The target is a DUF1292 domain-containing protein from Eubacteriales.

Target sequence: MPEKTMKFTDDEGNKVEYAILEQKLINNTEYVAMAPVNNKNDVEIFKIKFDKDWNETLIQVESEVELNMVRQVSNVKF

Starting minibinder sequence: MEEERRRARRYAVIAAALFAALIRRRPNPVGYSMTQEAGGLSFELTAEENGVRVVATFPDGSVEDYFFKLEQ

Predicted structure:
């Protein structure tokens, strides 16, 4: 996937830009690795799951077991 | 049109995840909003009690309202 960023503007006009480092589908769950463009070492992992109504739910991945599973298939160091 | 809406929803959910990462460190994030423009669309993201609301405005002026639940 090409490198992507998303730039946000707050209500004071300040701009923040995040890089989407990797999007990977693992066992029907999508994982997204992201970091601020000015601090690529601050990597965060979210997963996107569908609830019973097929709506997306966002969950920050925090458990070390799940993080290690993602690390083993990811091209991103975190 | 259906394809455009599907693409917009996919963009919106990724934007919401990034927004969630931004606001998790704020002391009282509910009501905090940010905007983004991409692909001819305008997005407004707002923190709510249990998730992120994304309002997308299309070039024709029509609006889509998405809500993505944020757990934990």
């Amino acid at each position: 996937m090409p490198e992507k960023t998303m730039k946000f503007t707050d209500d004071e006009g300040n701009k923040v830009e995040y890089a989407i480092l990797e999007q990977k589908l693992i066992n029907n769950t999508e994982y997204v690795a992201m970091a601020p463009v000015n601090n690529k070492n601050d990597v965060e992992i979210f997963k996107i799951k569908f609830d019973k109504d097929w709506n997306e739910t966002l969950i920050q991945v925090e458990s070390e077991v799940e993080l290690n599973m993602v690390r083993q298939v990811s091209n991103v160091k975190f | 049109m259906e394809e455009e809406r599907r693409r917009a929803r996919r963009y919106a959910v990724i934007a919401a995840a990034l927004f969630a990462a931004l606001i998790r460190r704020r002391p009282n994030p509910v009501g905090y909003s940010m905007t983004q423009e991409a692909g001819g669309l305008s997005f407004e993201l707002t923190a709510e009690e249990n998730g992120v609301r994304v309002v997308a405005t299309f070039p024709d002026g029509s609006v889509e309202d998405y809500f993505f639940k944020l757990e934990q």

All structures and effects on binding described here come from computation, not experiment.

The first candidate, p.Arg9Phe, is predicted to bind far worse than the starting design. Arg9, in the binder's helix, lies against target Glu56 and forms a salt bridge with it. With phenylalanine there, the binder cannot be placed reliably on the target. An aromatic ring supplies bulk but no positive charge, so the lost pairing is a plausible cause.

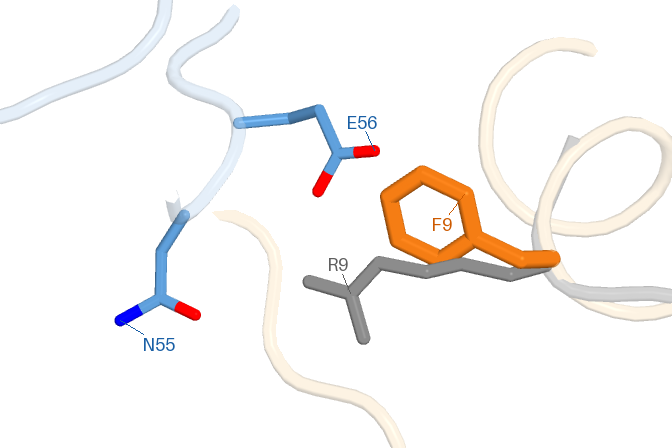
p.Arg9Phe is overlaid on the earlier pose, with the old side chain gray, the new one orange, and target Asn55 and Glu56 blue. In every panel, a dashed line is a polar contact in that particular model; the text goes by what most predictions agree on, which may be fewer bonds.

The substitution p.Leu22Arg comes out far behind in the prediction. Further along the helix, Leu22 rests on target Phe8, Val16 and Tyr18, whereas the variant has no convincing binding mode. Arginine probably fits poorly because this hydrophobic patch offers little compensation for stripping water from a charged group.

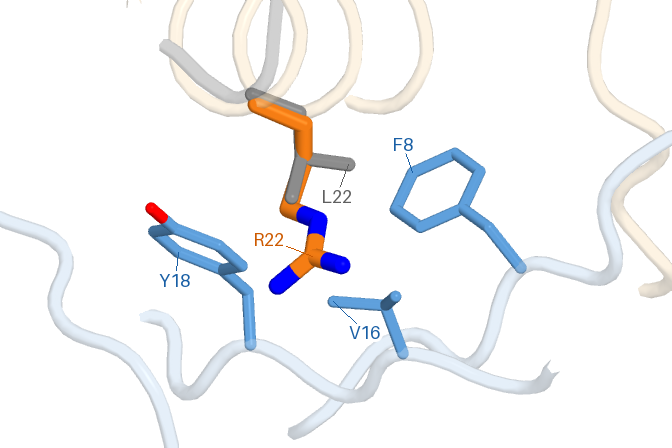
p.Leu22Arg is laid onto the earlier pose beside target Phe8, Val16 and Tyr18.

Combining p.Arg9Asn + p.Arg24Trp + p.Arg25Asn is predicted to diminish binding greatly. These helix arginines all meet acidic target residues: Arg9 pairs with Glu56, Arg24 with Glu44, and Arg25 with Asp42 and Glu44. The neutral replacements leave the binder's position uncertain, likely through lost charge complementarity, though their individual effects cannot be separated here.

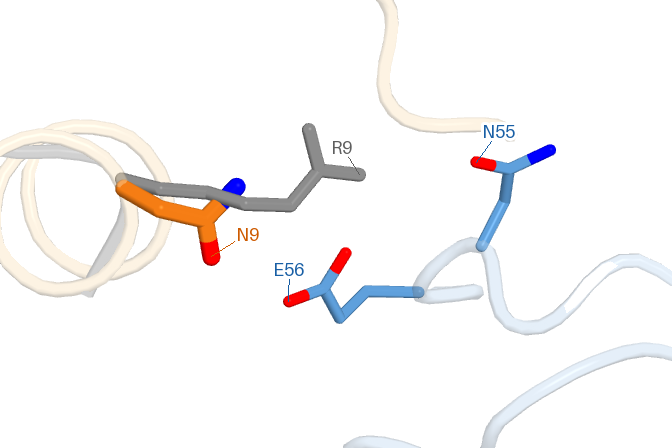
p.Arg9Asn is superimposed on the earlier pose near target Asn55 and Glu56.

With p.Arg24Pro, the design is predicted to bind much worse. Binder Arg24 leans on target Glu44 and pairs with its charge, and no dependable complex emerges with proline. Proline also lacks the backbone amide hydrogen that a helix uses, so the damage may involve the fold as well as the salt bridge.

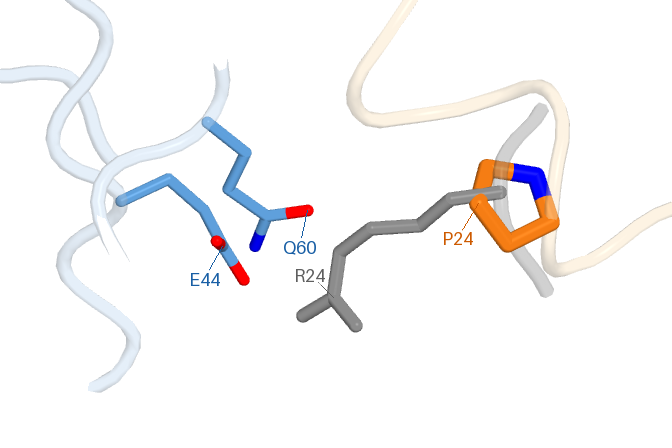
p.Arg24Pro is shown with target Glu44 and Gln60.

The candidate p.Arg9Asn + p.Arg25Lys + p.Met34Tyr falls far behind in the prediction. Lysine keeps the charge facing target Asp42 and Glu44, but asparagine gives up the one facing Glu56. In the binder's first strand, a rigid ring replaces the flexible Met34, which fits against target Phe8, Thr9, Asp10 and Val16. The resulting model is too uncertain to show which change matters most.

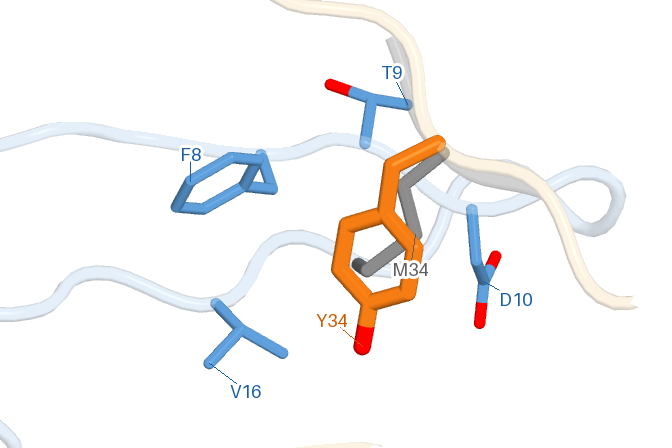
p.Met34Tyr is overlaid on the earlier pose with target Phe8, Thr9, Asp10 and Val16.

Together, p.Ile14Asn + p.Phe68Ile are predicted to diminish binding sharply. Helix residue Ile14 touches target Met6 and Ile20, while Phe68, in the binder's fourth strand, covers target Glu56 and Leu58. The variant finds no clear placement. Either a polar amide among nonpolar neighbors or the loss of a broad ring could be responsible.

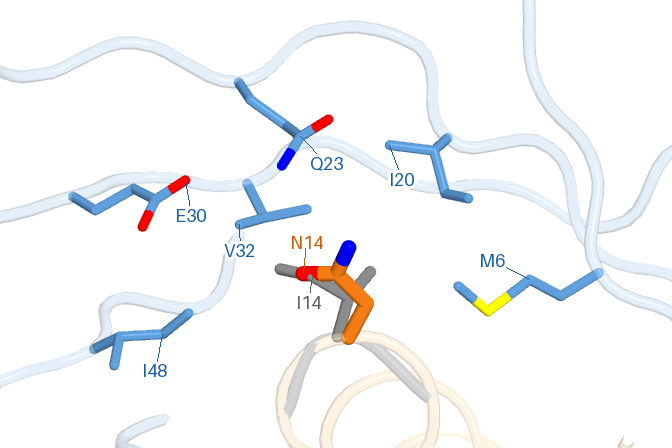
p.Ile14Asn is set on the earlier pose among target residues including Met6, Ile20, Val32 and Ile48.

For p.Arg10His + p.Leu18Tyr + p.Gln36Trp, predicted binding is far worse. Binder Arg10 pairs with target Glu30, and binder Leu18 nestles among target Met6, Phe8, Tyr18, Ile20 and Met34. Binder Gln36 lies over target Met6 and Phe8 and hydrogen-bonds to the backbone of Lys7. No new contacts can be trusted, but histidine is mostly neutral, and the larger aromatics may crowd a closely fitted surface.

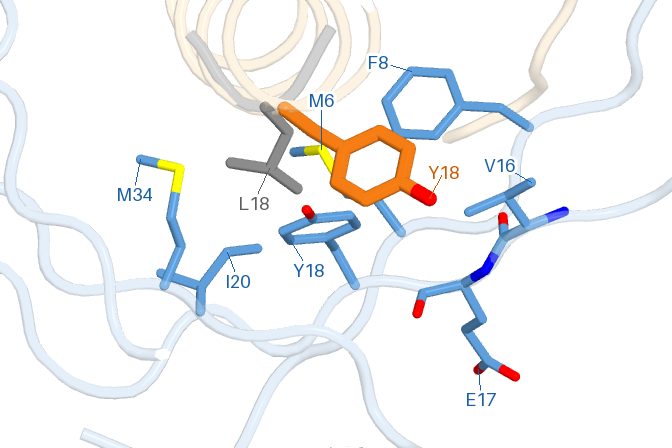
p.Leu18Tyr is laid onto the earlier pose near target Met6, Phe8, Tyr18, Ile20 and Met34.

The substitution p.Ala16Ser comes out about level in the prediction and is not kept. Both alanine and serine merely graze target Leu58 from the helix, which may explain the tolerance for a small polar group. Elsewhere, binder Arg9 and Arg24 lose their close packing against target Glu56 and Glu44, suggesting that this packing is dispensable.

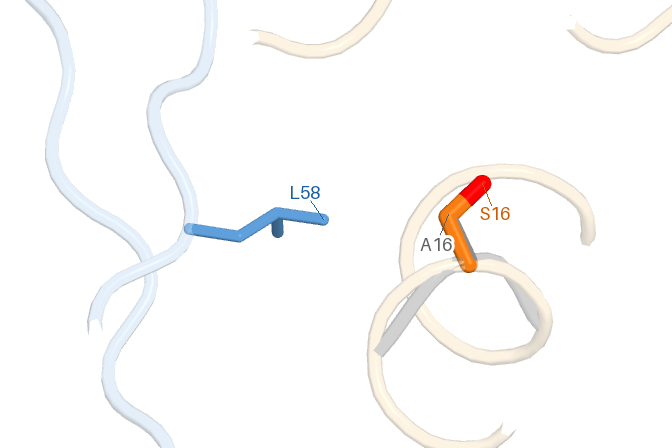
p.Ala16Ser appears beside target Leu58.

On its own, p.Arg9Asn is predicted to bind far worse. The short, neutral side chain cannot reproduce the salt bridge to target Glu56, and the complex becomes ill defined. This substitution alone could therefore account for the earlier combinations containing it, although that does not show their other changes to be harmless.

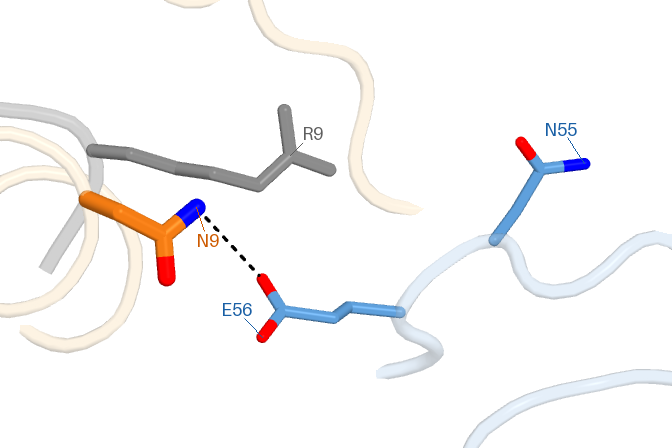
p.Arg9Asn is shown with target Asn55 and Glu56.

Next, p.Arg9Tyr + p.Ala21Tyr + p.Leu22Met comes out behind in the prediction. These helix positions originally face target Glu56, Tyr18 and the Phe8 patch, respectively, but the binder now docks differently. Its Tyr9 hydrogen-bonds to target Asp10, its Tyr21 hydrogen-bonds to Lys4 and touches Met6 and Ile20, and its Met22 meets Ile48 and Leu58. Plausible new contacts need not make up for the arrangement they displace.

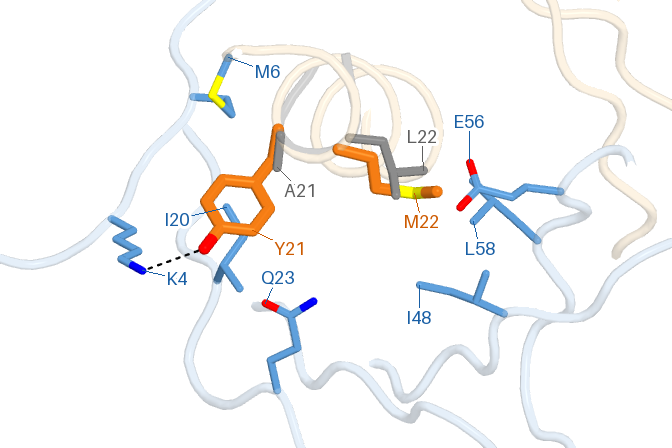
p.Ala21Tyr + p.Leu22Met are shown near target Lys4, Met6, Ile20, Ile48 and Leu58, with the old binder laid onto the new pose.

Introducing p.Tyr32Arg is predicted to diminish binding severely. Tyr32, in the binder's first strand, only brushes target Asp10. Arginine might seem a natural partner for that acid, yet the variant has no reliable docking position. The contacts do not explain so large a loss.

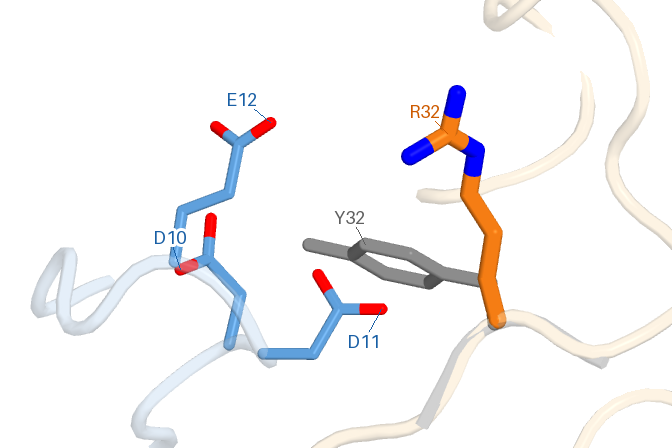
p.Tyr32Arg is drawn with target Asp10, Asp11 and Glu12.

The pair p.Ala21Ile + p.Arg24Tyr is predicted to bind worse. Binder Ala21 originally meets target Tyr18, and Arg24 pairs with target Glu44. In the variant's altered pose, Ile21 lies against target Lys4, Thr5, Met6 and Ile20, while Tyr24 has no lasting partner. Both candidates that enlarge Ala21 shift the binder, hinting at limited room, though neither isolates that change.

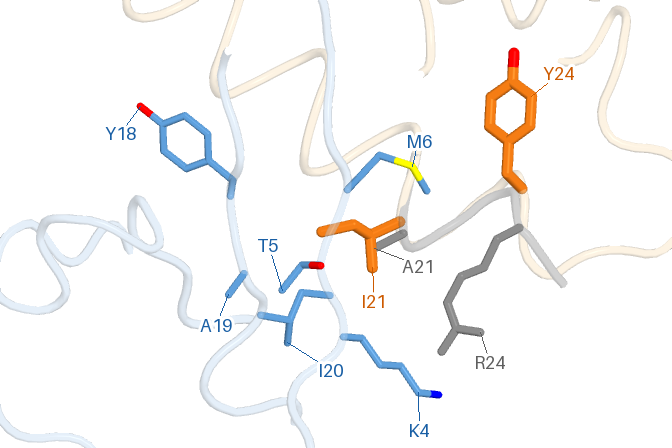
p.Ala21Ile + p.Arg24Tyr appear with target Lys4, Thr5, Met6, Tyr18 and Ile20, with the old binder overlaid on the new pose.

The prediction puts p.Arg9Val + p.Val13Leu + p.Phe68Leu far behind. All three binder positions border target Glu56, with Val13 also touching Ile48 and Phe68 touching Leu58. Removing a charge while reshaping the nearby packing leaves no credible complex, and no single substitution can be assigned the blame.

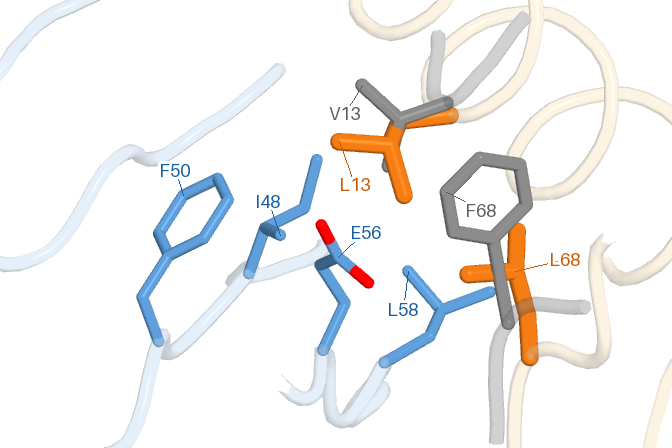
p.Val13Leu + p.Phe68Leu are shown with target Ile48, Phe50, Glu56 and Leu58.

A candidate carrying p.Arg10Leu is predicted to bind much worse. Leucine cannot replace the salt bridge from this helix position to target Glu30, and the binder's placement becomes doubtful. Since leucine generally suits helices, the missing charge is a likelier cause than a disturbed fold.

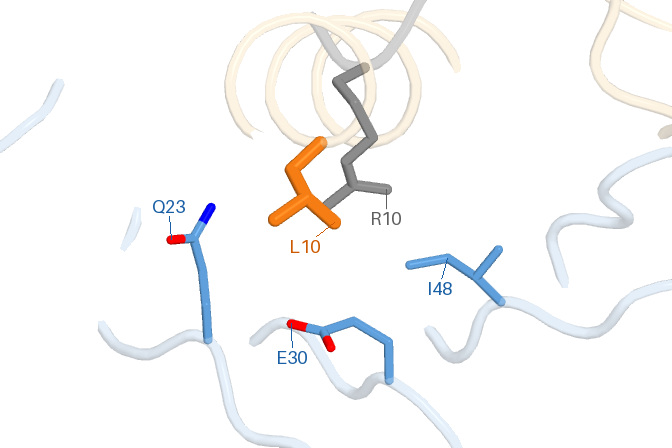
p.Arg10Leu appears beside target Gln23, Glu30 and Ile48.

Taken alone, p.Phe68Leu is predicted to diminish binding greatly, so the starting design is still the running best. The binder's ring spans target Glu56 and Leu58, whereas leucine yields no well-defined complex. With the earlier isoleucine variant also behind, hydrophobicity seems insufficient here, and the ring's size or flatness probably matters.

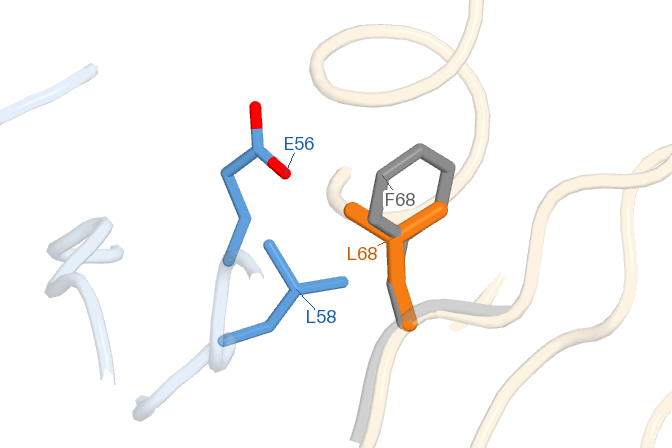
p.Phe68Leu is superimposed on the earlier pose with target Glu56 and Leu58.

The candidate p.Leu22Ile + p.Phe43Tyr + p.Glu71Pro comes out ahead in the prediction and becomes the running best. Binder Ile22 preserves the hydrophobic contact with target Phe8, Val16 and Tyr18. Position 43, in the binder's second strand, has no persistent target contact with either ring. Near the binder's end, Pro71 gives up a backbone hydrogen bond to target Leu58, but stays against Thr57 and adds Ile59, a suitable neighbor for its nonpolar ring.

Other contacts adjust too. Binder Ala21 takes over from Ala17 against target Phe46, Arg24 shifts its packing from target Glu44 to Gln60, Tyr32 gains a hydrogen bond to target Asp10, and Arg9 loses its packing against target Glu56. The credit belongs to the three substitutions as a group.

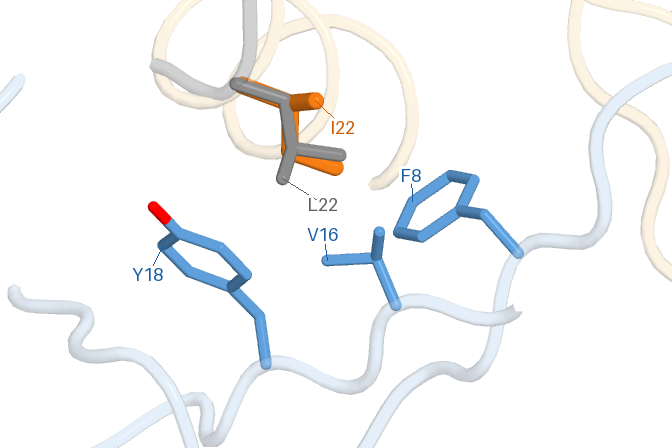
p.Leu22Ile is shown with target Phe8, Val16 and Tyr18.

Adding p.Met1Ser + p.Tyr11Ile is predicted to boost binding, and both are carried forward. The binder's first residue has no stable contact with the target before or after. In the helix, Tyr11 rests on target Met6, which Ile11 only skims. The contacts offer no clear reason for the gain.

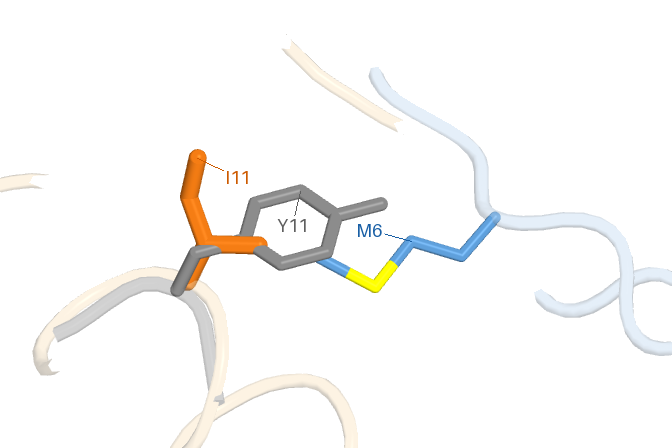
p.Tyr11Ile is drawn beside target Met6.

With p.Ala17Phe, the design comes out far behind the running best in the prediction. Helix residue Ala17 sits just within reach of target Met34, Phe46 and Leu58, which might suggest a cavity to fill. Phenylalanine, however, leaves no trustworthy placement, probably because the gap is too narrow for a ring.

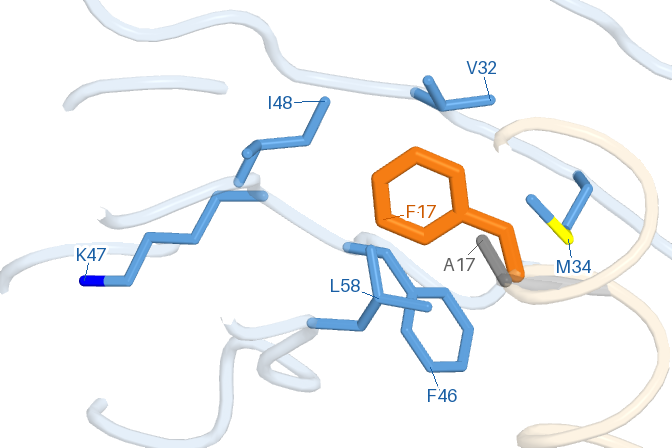
p.Ala17Phe appears among target residues including Val32, Met34, Phe46, Ile48 and Leu58.

The substitution p.Gln36Leu is predicted to boost binding and joins the running best. Both side chains reach from the binder's first strand to target Met6 and Phe8, and glutamine's original hydrogen bond to target Lys7 is already absent. Leucine likely suits these nonpolar neighbors better than an amide does, without the bulk of the tryptophan tried earlier. Binder Val13 also regains contact with target Glu56.

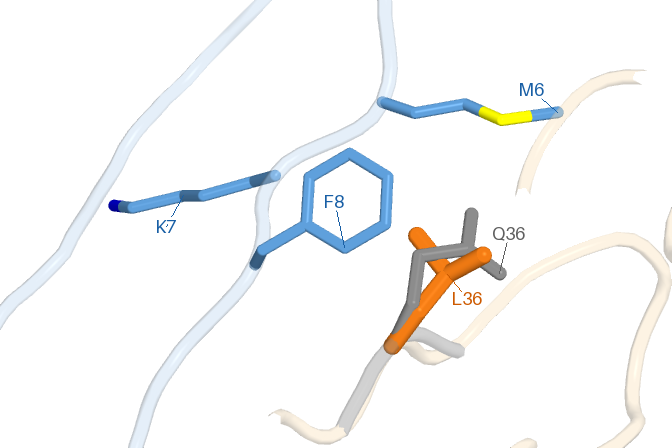
p.Gln36Leu is shown with target Met6, Lys7 and Phe8.

The best design overall carries p.Met1Ser + p.Tyr11Ile + p.Leu22Ile + p.Gln36Leu + p.Phe43Tyr + p.Glu71Pro. It is predicted to bind far better than the starting design, with a confidently modelled interface.

Final sequence: SEEERRRARRIAVIAAALFAAIIRRRPNPVGYSMTLEAGGLSYELTAEENGVRVVATFPDGSVEDYFFKLPQ

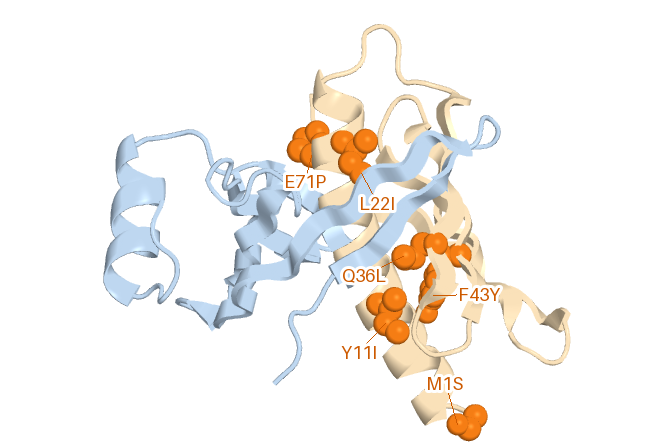
The whole final complex shows the target in pale blue, the binder in pale orange and the substituted side chains as orange spheres.

Against this target, the predictions favor a closely fitted hydrophobic face bordered by positive charges. Binder Ile14, Leu18, Ile22, Met34, Leu36 and Leu45 supply medium-sized nonpolar side chains to the target surface around Met6, Phe8, Val16, Tyr18 and Ile20. Alanines at binder positions 15, 17, 20 and 21 appear to let the helix lie close. Arginine is favored at binder positions 9 and 10, opposite target Glu56 and Glu30, and probably at 25, opposite Asp42 and Glu44, although that position is never changed alone.

The modelled interface also includes backbone hydrogen bonds from binder Thr35 to target Thr9 and from binder Lys69 to target Glu56 and Leu58, where the binder's aromatic Phe68 is preferred to leucine. Polar links from binder Arg24, Tyr32 and Lys69 reach target Gln60, Asp10 and Asp51, respectively. The predictions argue against neutralizing Arg9 or Arg10, putting charge into the hydrophobic patch or arginine at position 32, placing proline in the helix, and forcing large side chains into position 17 or, less certainly, 21.